# A minibinder against a DUF2264 protein from Streptomyces subrutilus

The surface covered by this binder is made mostly of β-strands, with exposed backbone edges flanking a patch of aromatic and aliphatic side chains. It belongs to a DUF2264 domain-containing protein from Streptomyces subrutilus, and the sequence used may be one domain of that protein.

Target sequence: MAGTAVTATWSPYPDVRVYTWLVPAGEWHVRIHRLTTGRPLHTAEAGFCVPAEPGGSPAREAAAGARATASAGNLVAGVRDLAGGRRGEVIRPDPNSHLMWPRTLLPTLRGTLDPGEHWLVTACFAGTEAGGEQRFAQGPAAAAVARAAELASLPGPVRARLAGARSAP

Starting binder, 64 residues: MPDETEEEIPASFELLPVDDDDDDVTATFRAVRSSDGTVTASVEITSSSRESSPRVIELRLVEI

The predicted pose of the binder on its target:
């Protein structure tokens, strides 16, 4: 199992620094941001999308709690917030900003960050075979999340939240 | 079909300051594994016209 992760360091504003890890694991990838900010921020984070009405039939969409998903046939895209603090939403991007692009549904996580340091942990899903909605509902494999957490040196309190509600005291 | 499935990791991360909603920055990350195992990655940063200077400082590929 050779795998390659992407890491990036970037600065959207002079008082904001972000370290990002993108760690693939099959139909999932785990994305971790360590973000420091001197100002309050709104965030929106997305992964894959699906066509909204290819050929006339509407795609399905759902958003509940800390997750969002969209499906068109066997195509399933979804996002899950693994560390808490964000809510799922399905966005329809403005078609005028996508010249000649088909209409899409974009599962997204939204949040608000106060000044300080934050860790955001996201699982992104893209399935092309039957059963993708169920596999999305099951979530990423614990080993994949643990590998991403190790790579990013995730702090113990954040790592404890990733163990899930079944393991929480 | 002759084209091989490639692993693509598209990602966007949008930031808006709470006090200035007309300034947003979006980072778009891509990583693609070709059929020969070569991985390429990029990050593109766009802004809605701001005074800050968004930039990529480092982009790396890490074997895991």
């Amino acid at each position: 199992m050779a795998g390659t992760a992407v890491t990036a360091t970037w600065s959207p504003y002079p008082d904001v620094r972000v370290y990002t890890w993108l760690v693939p694991a099959g139909e999932w990838h785990v994305r971790i941001h360590r973000l420091t900010t001197g100002r309050p921020l709104h965030t929106a984070e997305a992964g894959f999308c699906v066509p909204a009405e290819p050929g006339g039939s509407p795609a399905r969409e759902a958003a509940a709690g800390a997750r969002a998903t969209a499906s068109a046939g066997n195509l399933v895209a979804g996002v899950r917030d693994l560390a808490g603090g964000r809510r799922g939403e399905v966005i329809r991007p403005d078609p005028n900003s996508h010249l000649m692009w088909p209409r899409t549904l974009l599962p997204t996580l939204r949040g608000t960050l106060d000044p300080g340091e934050h860790w955001l942990v996201t699982a992104c899903f893209a399935g092309t075979e039957a059963g993708g909605e169920q596999r999305f509902a099951q979530g990423p494999a614990a080993a994949a999340v643990a590998r991403a957490a190790e790579l990013a040196s995730l702090p113990g309190p954040v790592r404890a939240r990733l163990a899930g509600a079944r393991s929480a005291p | 079909m002759p084209d091989e499935t490639e692993e693509e990791i598209p990602a966007s991360f949008e930031l808006l300051p709470v006090d200035d909603d007309d300034d947003d920055v979006t980072a778009t990350f891509r990583a693609v594994r070709s059929s020969d195992g070569t991985v390429t990655a990029s990050v593109e940063i766009t802004s809605s016209s701001r005074e800050s200077s968004p930039r990529v400082i480092e982009l790396r590929l890490v074997e895991i």

All structures and changes in binding described here are computational predictions, not experimental observations.

The binder has four strands. The first pairs with the target backbone at H42, A44 and A46, and the fourth pairs with the target's N-terminal stretch from G3 to S11. The middle two lay side chains over target V6, W10 and their neighbours. Each candidate carries one or more swaps in the binder and is compared with the parent, the best design up to that point.

## The first strand and the surface around target W10

The thing to know about F13L is that it leaves the predicted interaction with the target about the same. The pose, however, changes. Binder F13 sits among target W10, H33, L35, T43, E45 and L120, whereas L13 meets target V6. The large ring may help specify where the binder docks. The swap is not kept.

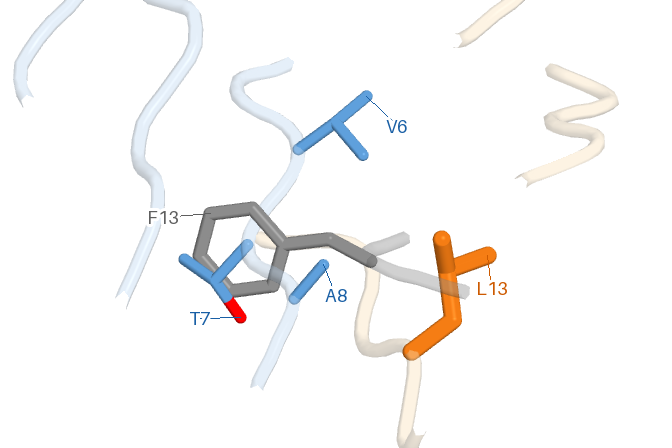
F13L near target V6, T7 and A8, with the old binder laid onto the new pose; in the close-ups, old side chains are gray, new ones orange and target residues blue. These views use one predicted model apiece and draw its polar contacts as dashes; the discussion ignores those that don't recur across predictions.

For E7M + S12R + A27M, the takeaway is that predicted binding holds steady, so the parent stays. Binder M7 makes no lasting contact, R12 retains the backbone hydrogen bond to target A46, and M27 rests on target W10 as alanine does. Binder F29, I45 and I57 all lose W10, perhaps displaced by the methionine, while new contacts with target T7, R31 and L35 may compensate.

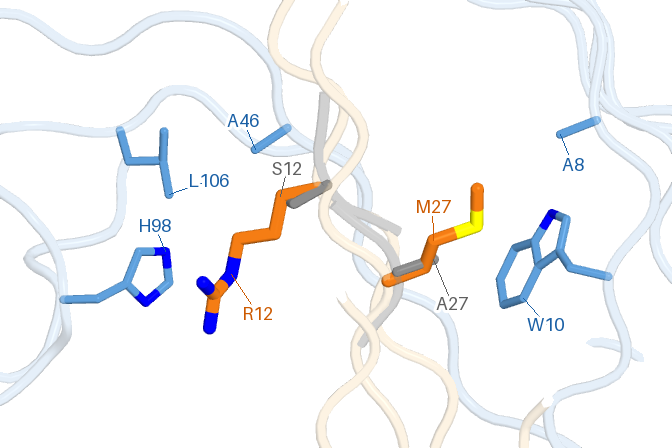
S12R and A27M with target A8, W10, A46, H98 and L106.

A27M alone is flagged for a predicted loss of affinity and is set aside. The parent's A27 lies against target W10, but the variant cannot be placed reliably. A long side chain may crowd the indole, although the previous candidate shows that methionine can be accommodated alongside other swaps.

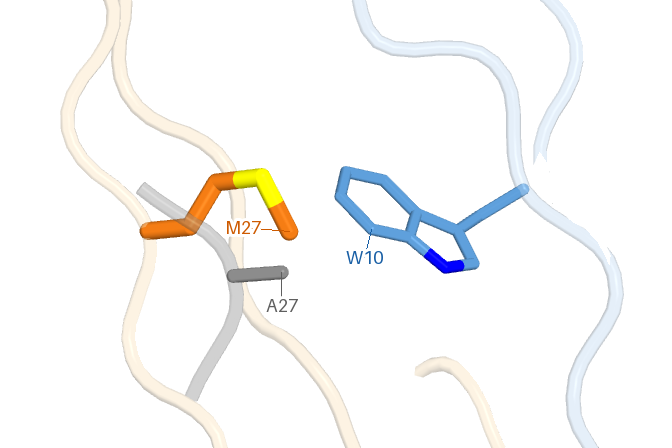
A27M beside target W10, with the variant laid onto the parent's pose.

Where A11M + E14Y is made, predicted affinity slips. In the parent, binder A11 touches target R31, and E14 lies against target A44 while pairing with its backbone. Both replacements add bulk along the paired strand, but with no dependable model of the complex, neither can be singled out.

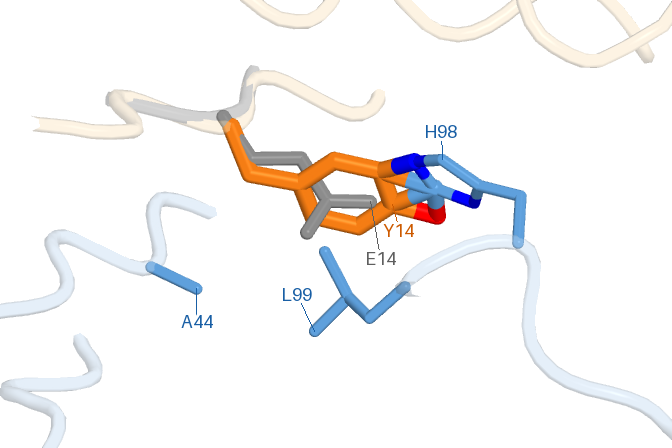
E14Y with target A44, H98 and L99.

## Loops and outlying contacts

For R50N, the computed result is weaker binding to the target. Binder R50 is a loop residue with no persistent target contact, yet the asparagine variant has no reliable docking position. The contacts do not explain this loss.

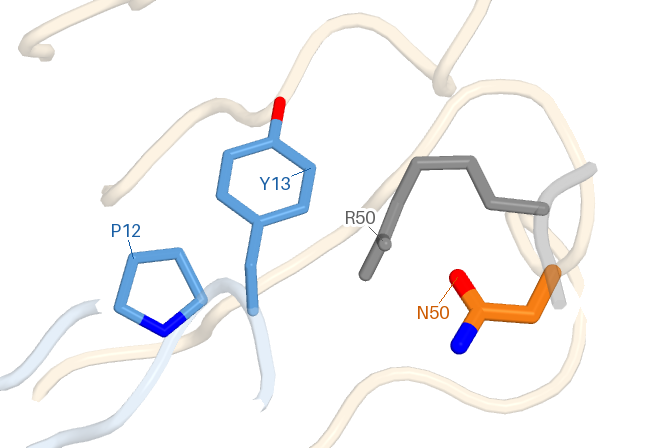
R50N near target P12 and Y13, with the variant laid onto the parent's pose.

The I9Y + A27E variant, built from the same parent, is predicted to be the weaker binder, and its placement is uncertain. Binder I9 originally meets target P24 and H29, and A27 meets target W10. A charge against the indole could be costly, as could the larger ring at position 9. The starting design remains the parent.

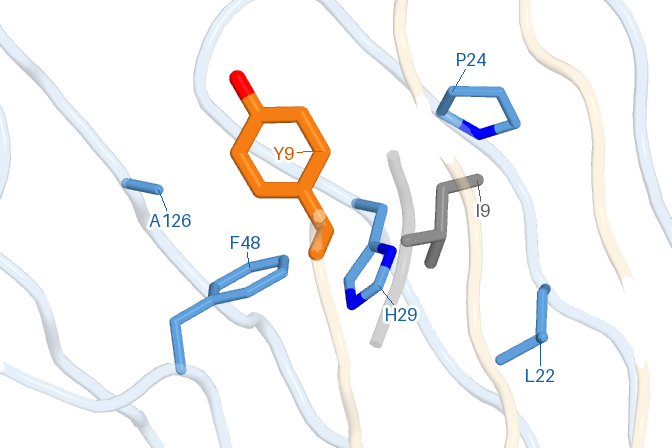
I9Y with target L22, P24, H29, F48 and A126.

## Target Y13, V6 and the strand edges

The thing to know about L16I + V25T + A31I is that it greatly strengthens the predicted interaction. Binder I16 keeps the backbone bond to target H42, though it loses leucine's side-chain contact. T25 covers target P12 and Y13 as valine does, and adds hydrogen bonding to Y13. I31 reaches target M1, V6 and L22, where alanine only grazes V6.

Threonine offers a hydroxyl on a valine-like frame, and isoleucine plausibly fills vacant nonpolar space, but the swaps share the credit. Elsewhere, binder P10 gains a backbone hydrogen bond to target R31, and binder I57 loses target W10. This candidate becomes the parent.

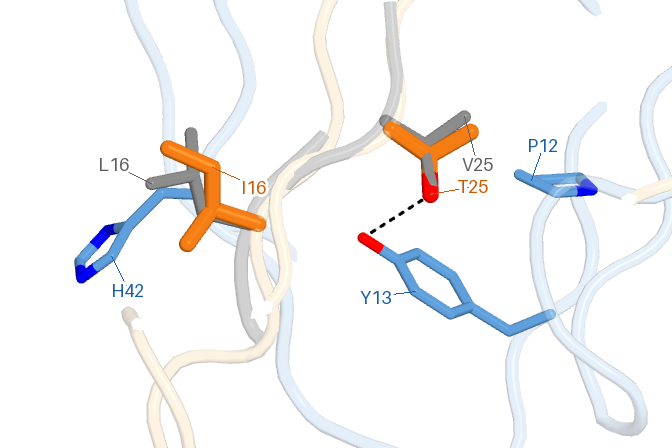
L16I and V25T with target P12, Y13 and H42.

The takeaway for E7K + V56F is that predicted binding deteriorates sharply, leaving no trustworthy pose. In the parent, binder E7 only brushes target M1, and V56 only brushes target T9 and W10. Such light contacts say little about whether the charge reversal or the added ring is responsible.

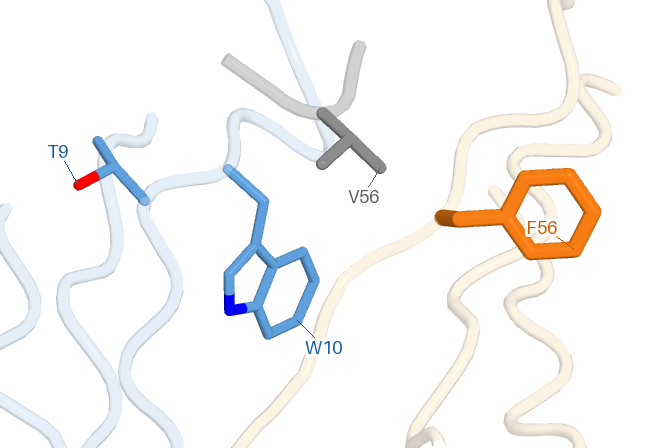
V56F near target T9 and W10, with the variant laid onto the parent's pose.

V56W + I57N is flagged for a large predicted loss of affinity, again without a settled pose. Binder I57 pairs with the backbone of target T9 and lies against T9 and R17. Asparagine is more polar and less suited to a strand, which may loosen this pairing. This candidate also shares a bulky aromatic at position 56 with the previous one, though neither isolates its effect.

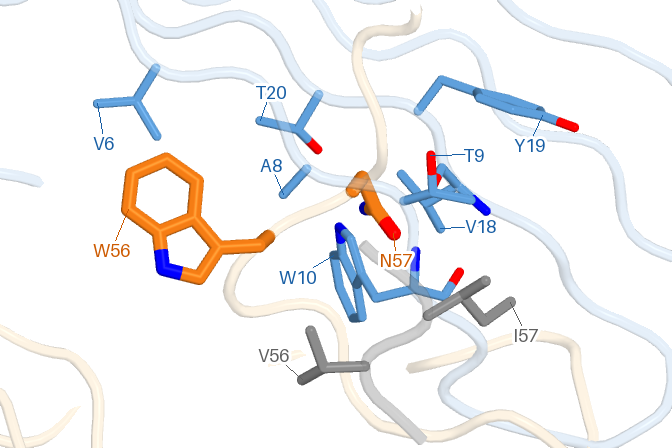
V56W and I57N near target V6, A8, T9, W10 and T20, with the variant laid onto the parent's pose.

Where E14D + I31F + I57V is made, predicted affinity falls steeply. Binder D14 and V57 keep their backbone bonds but lose side-chain contact with target A44 and R17, respectively. F31 touches target T4 and V6 in place of M1, V6 and L22, and binder F29 loses target A8. Retained strand pairing appears insufficient when the side chains fit less well.

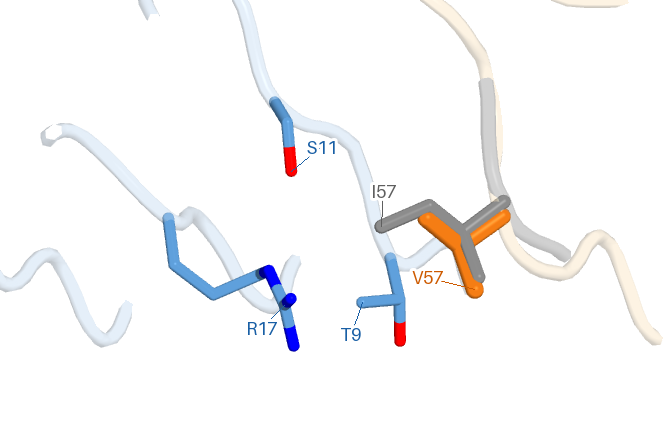
I57V with target T9, S11 and R17.

For E63P, the computed result is much weaker binding, with no reliable placement. Binder E63 hardly contacts target G3, but it lies between V62 and I64, which pair with the backbones of target A5 and G3. Proline lacks an amide hydrogen and restricts backbone geometry, so it may distort this end of the strand.

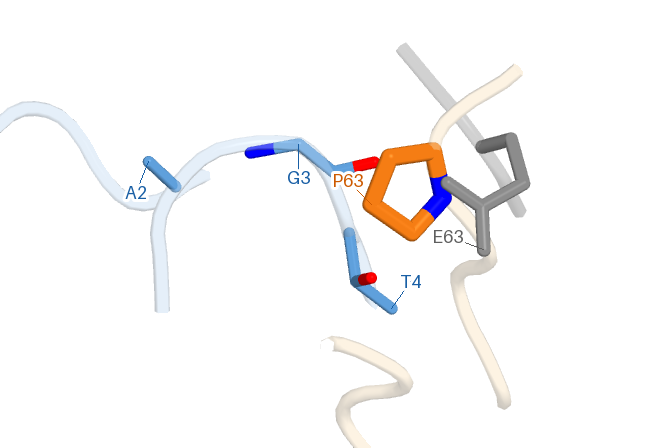
E63P near target A2, G3 and T4, with the variant laid onto the parent's pose.

The I16L + I31A variant is predicted to bind far more weakly than its parent, and its pose is unresolved. It restores two starting residues while keeping binder T25, so threonine alone does not sustain the earlier gain. The lost reach of binder I31 toward target M1 and L22 is a plausible cause, but I16, paired with target H42, may matter too.

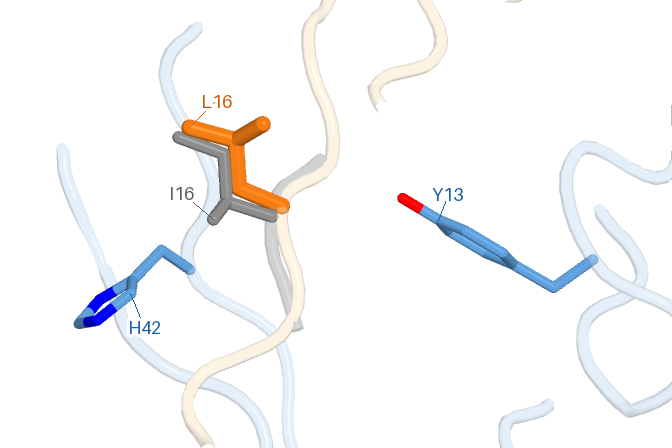
I16L with target Y13 and H42.

## The ends of the paired strands

The thing to know about I9F + E63A is that it greatly weakens the predicted interaction. Binder I9 nestles among target M1, H29 and F48 in the parent, while E63 skims target G3. The variant yields no dependable pose. As with I9Y, an aromatic ring may fit poorly here, but both are tested only with another swap.

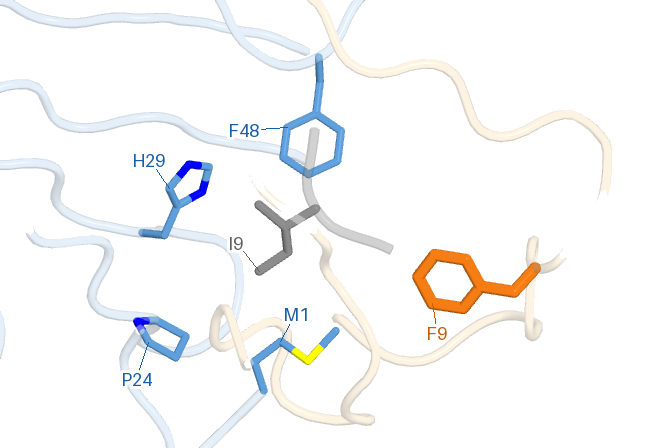
I9F near target M1, P24, H29 and F48, with the variant laid onto the parent's pose.

For P2N + P17L + V62F, the takeaway is a marked deterioration in predicted binding, with docking left uncertain. In the parent, binder P2 has no stable contact, P17 rests against target Y13 and R39, and V62 pairs with target A5. Losing the rigid ring at 17 or adding bulk at 62 could each disturb a strand end.

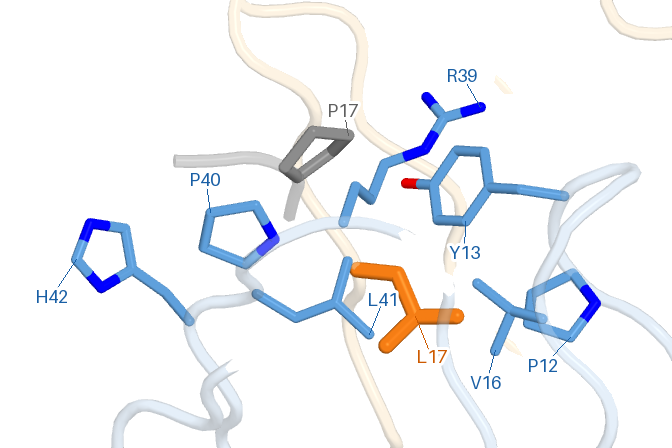
P17L near target Y13, R39, P40 and L41, with the variant laid onto the parent's pose.

E14T is flagged as having little effect on predicted affinity and is not adopted. Binder T14 keeps the backbone bond to target A44 but gives up the side-chain contact. Meanwhile, binder I16 gains contact with target H42, and binder D23 hydrogen-bonds to target Y13. Glutamate's charge seems dispensable here when a strand-friendly residue replaces it.

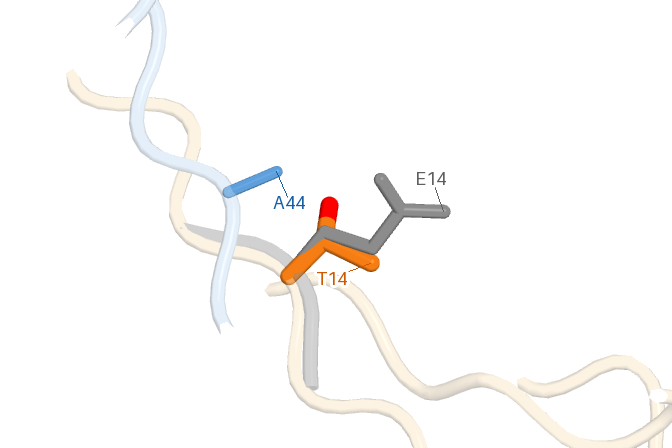
E14T with target A44.

## Target W10 and the loops around Y13

Where D23A + I45L is made, predicted affinity climbs, and the candidate becomes the parent. Binder A23 still touches target Y13, and L45 still touches target W10. Binder T25 gains a hydrogen bond to the backbone of target P12, binder I57 regains W10, and binder E14 loses side-chain contact with target A44. Removing a charge beside the tyrosine or reshaping the fit around the tryptophan could each help.

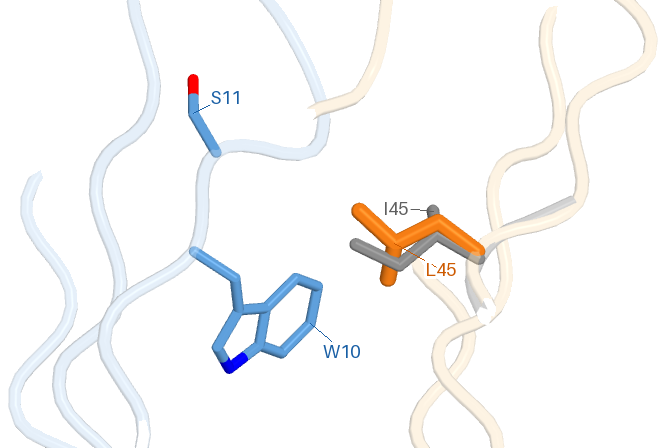
I45L with target W10 and S11.

For V18P + P54I, the computed result is far weaker binding and no credible pose. Binder V18 bonds to the backbone of target P40 and lies along P40, L41 and H42, while binder P54 meets target P12. Proline at 18 cannot donate a backbone hydrogen bond, a likely cost, though the loop change at 54 may contribute.

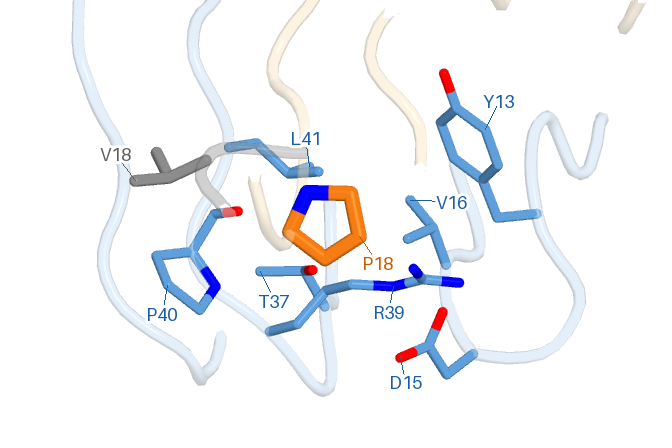
V18P near target Y13, R39, P40 and L41, with the variant laid onto the parent's pose.

The P17D + P54Y + I57M variant is predicted to be much the weaker binder and cannot be docked with confidence. In the parent, binder P17 contacts target Y13, R39 and L41, binder P54 contacts target P12, and binder I57 contacts target T9, W10 and R17. Replacing two prolines and a β-branched residue may relax the shapes supporting these contacts.

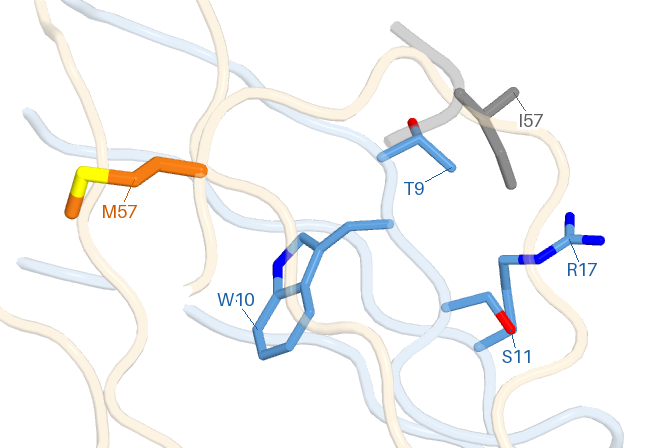
I57M near target T9, W10, S11 and R17, with the variant laid onto the parent's pose.

## The patch near target F48 and M1

The thing to know about P10R is that it strengthens the predicted interaction, so it is kept. Binder P10 rests against target F48, whereas R10 only grazes target R31 and F48. The new contacts lie elsewhere: binder E7 hydrogen-bonds to the backbone of target M1, and binder I9 and I31 settle against that residue. The benefit may come from releasing proline's backbone constraint more than from arginine itself.

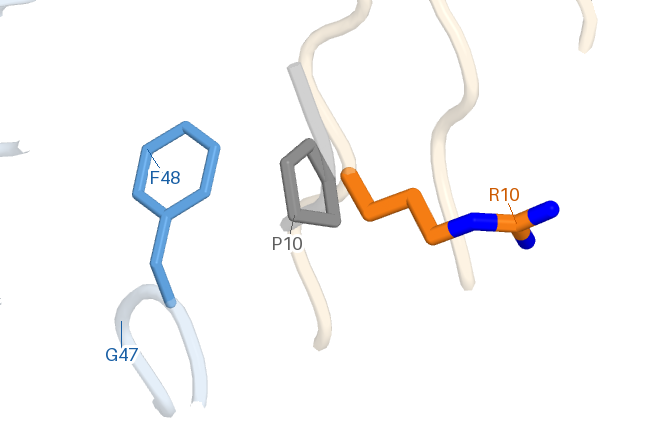
P10R with target G47 and F48.

## The resulting interface

The best design carries P10R + L16I + D23A + V25T + A31I + I45L. It is predicted to bind far better than the starting design, and its interface is modelled with confidence.

Final binder: MPDETEEEIRASFELIPVDDDDADTTATFRIVRSSDGTVTASVELTSSSRESSPRVIELRLVEI

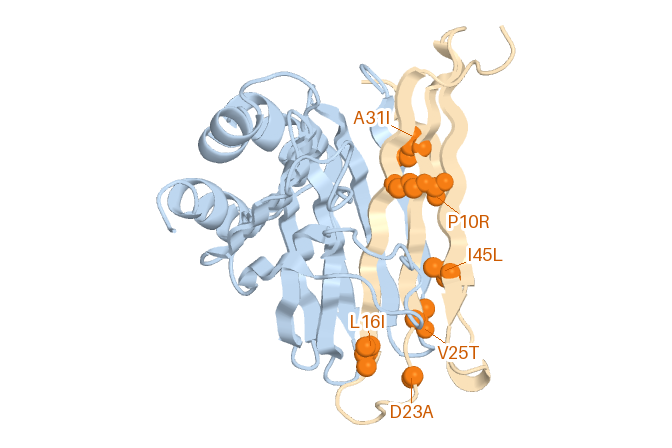
The whole final complex, with the target pale blue, the binder pale orange and side chains that differ from the start as orange spheres.

The predictions favor a binder that pairs with both exposed strand edges. Binder positions 12, 14, 16 and 18 bond to target A46, A44, H42 and P40, while 55, 57, 58, 60, 62 and 64 follow the target from S11 to G3. Candidates that introduce proline at 18 or 63 fare poorly.

Between these edges, the models favor closely fitted nonpolar side chains. Target W10 is surrounded by binder F13, L15, A27, F29, L45 and I57, with the ring at 13 apparently setting the pose and a small residue the safer choice at 27. Isoleucine suits 31, against target M1, V6 and L22, and 9, against target M1, H29 and F48. Near target Y13, the preferred combination is I16, P17, an uncharged A23 and a hydrogen-bonding T25 on the binder. Arginine is favored over proline at binder position 10.

The predictions argue for caution with aromatics at binder positions 9, 31 and 56, and with replacing P17, P54 or I57, although that evidence comes from combined swaps. Even a residue with no lasting target contact, such as binder R50, is not necessarily free to change.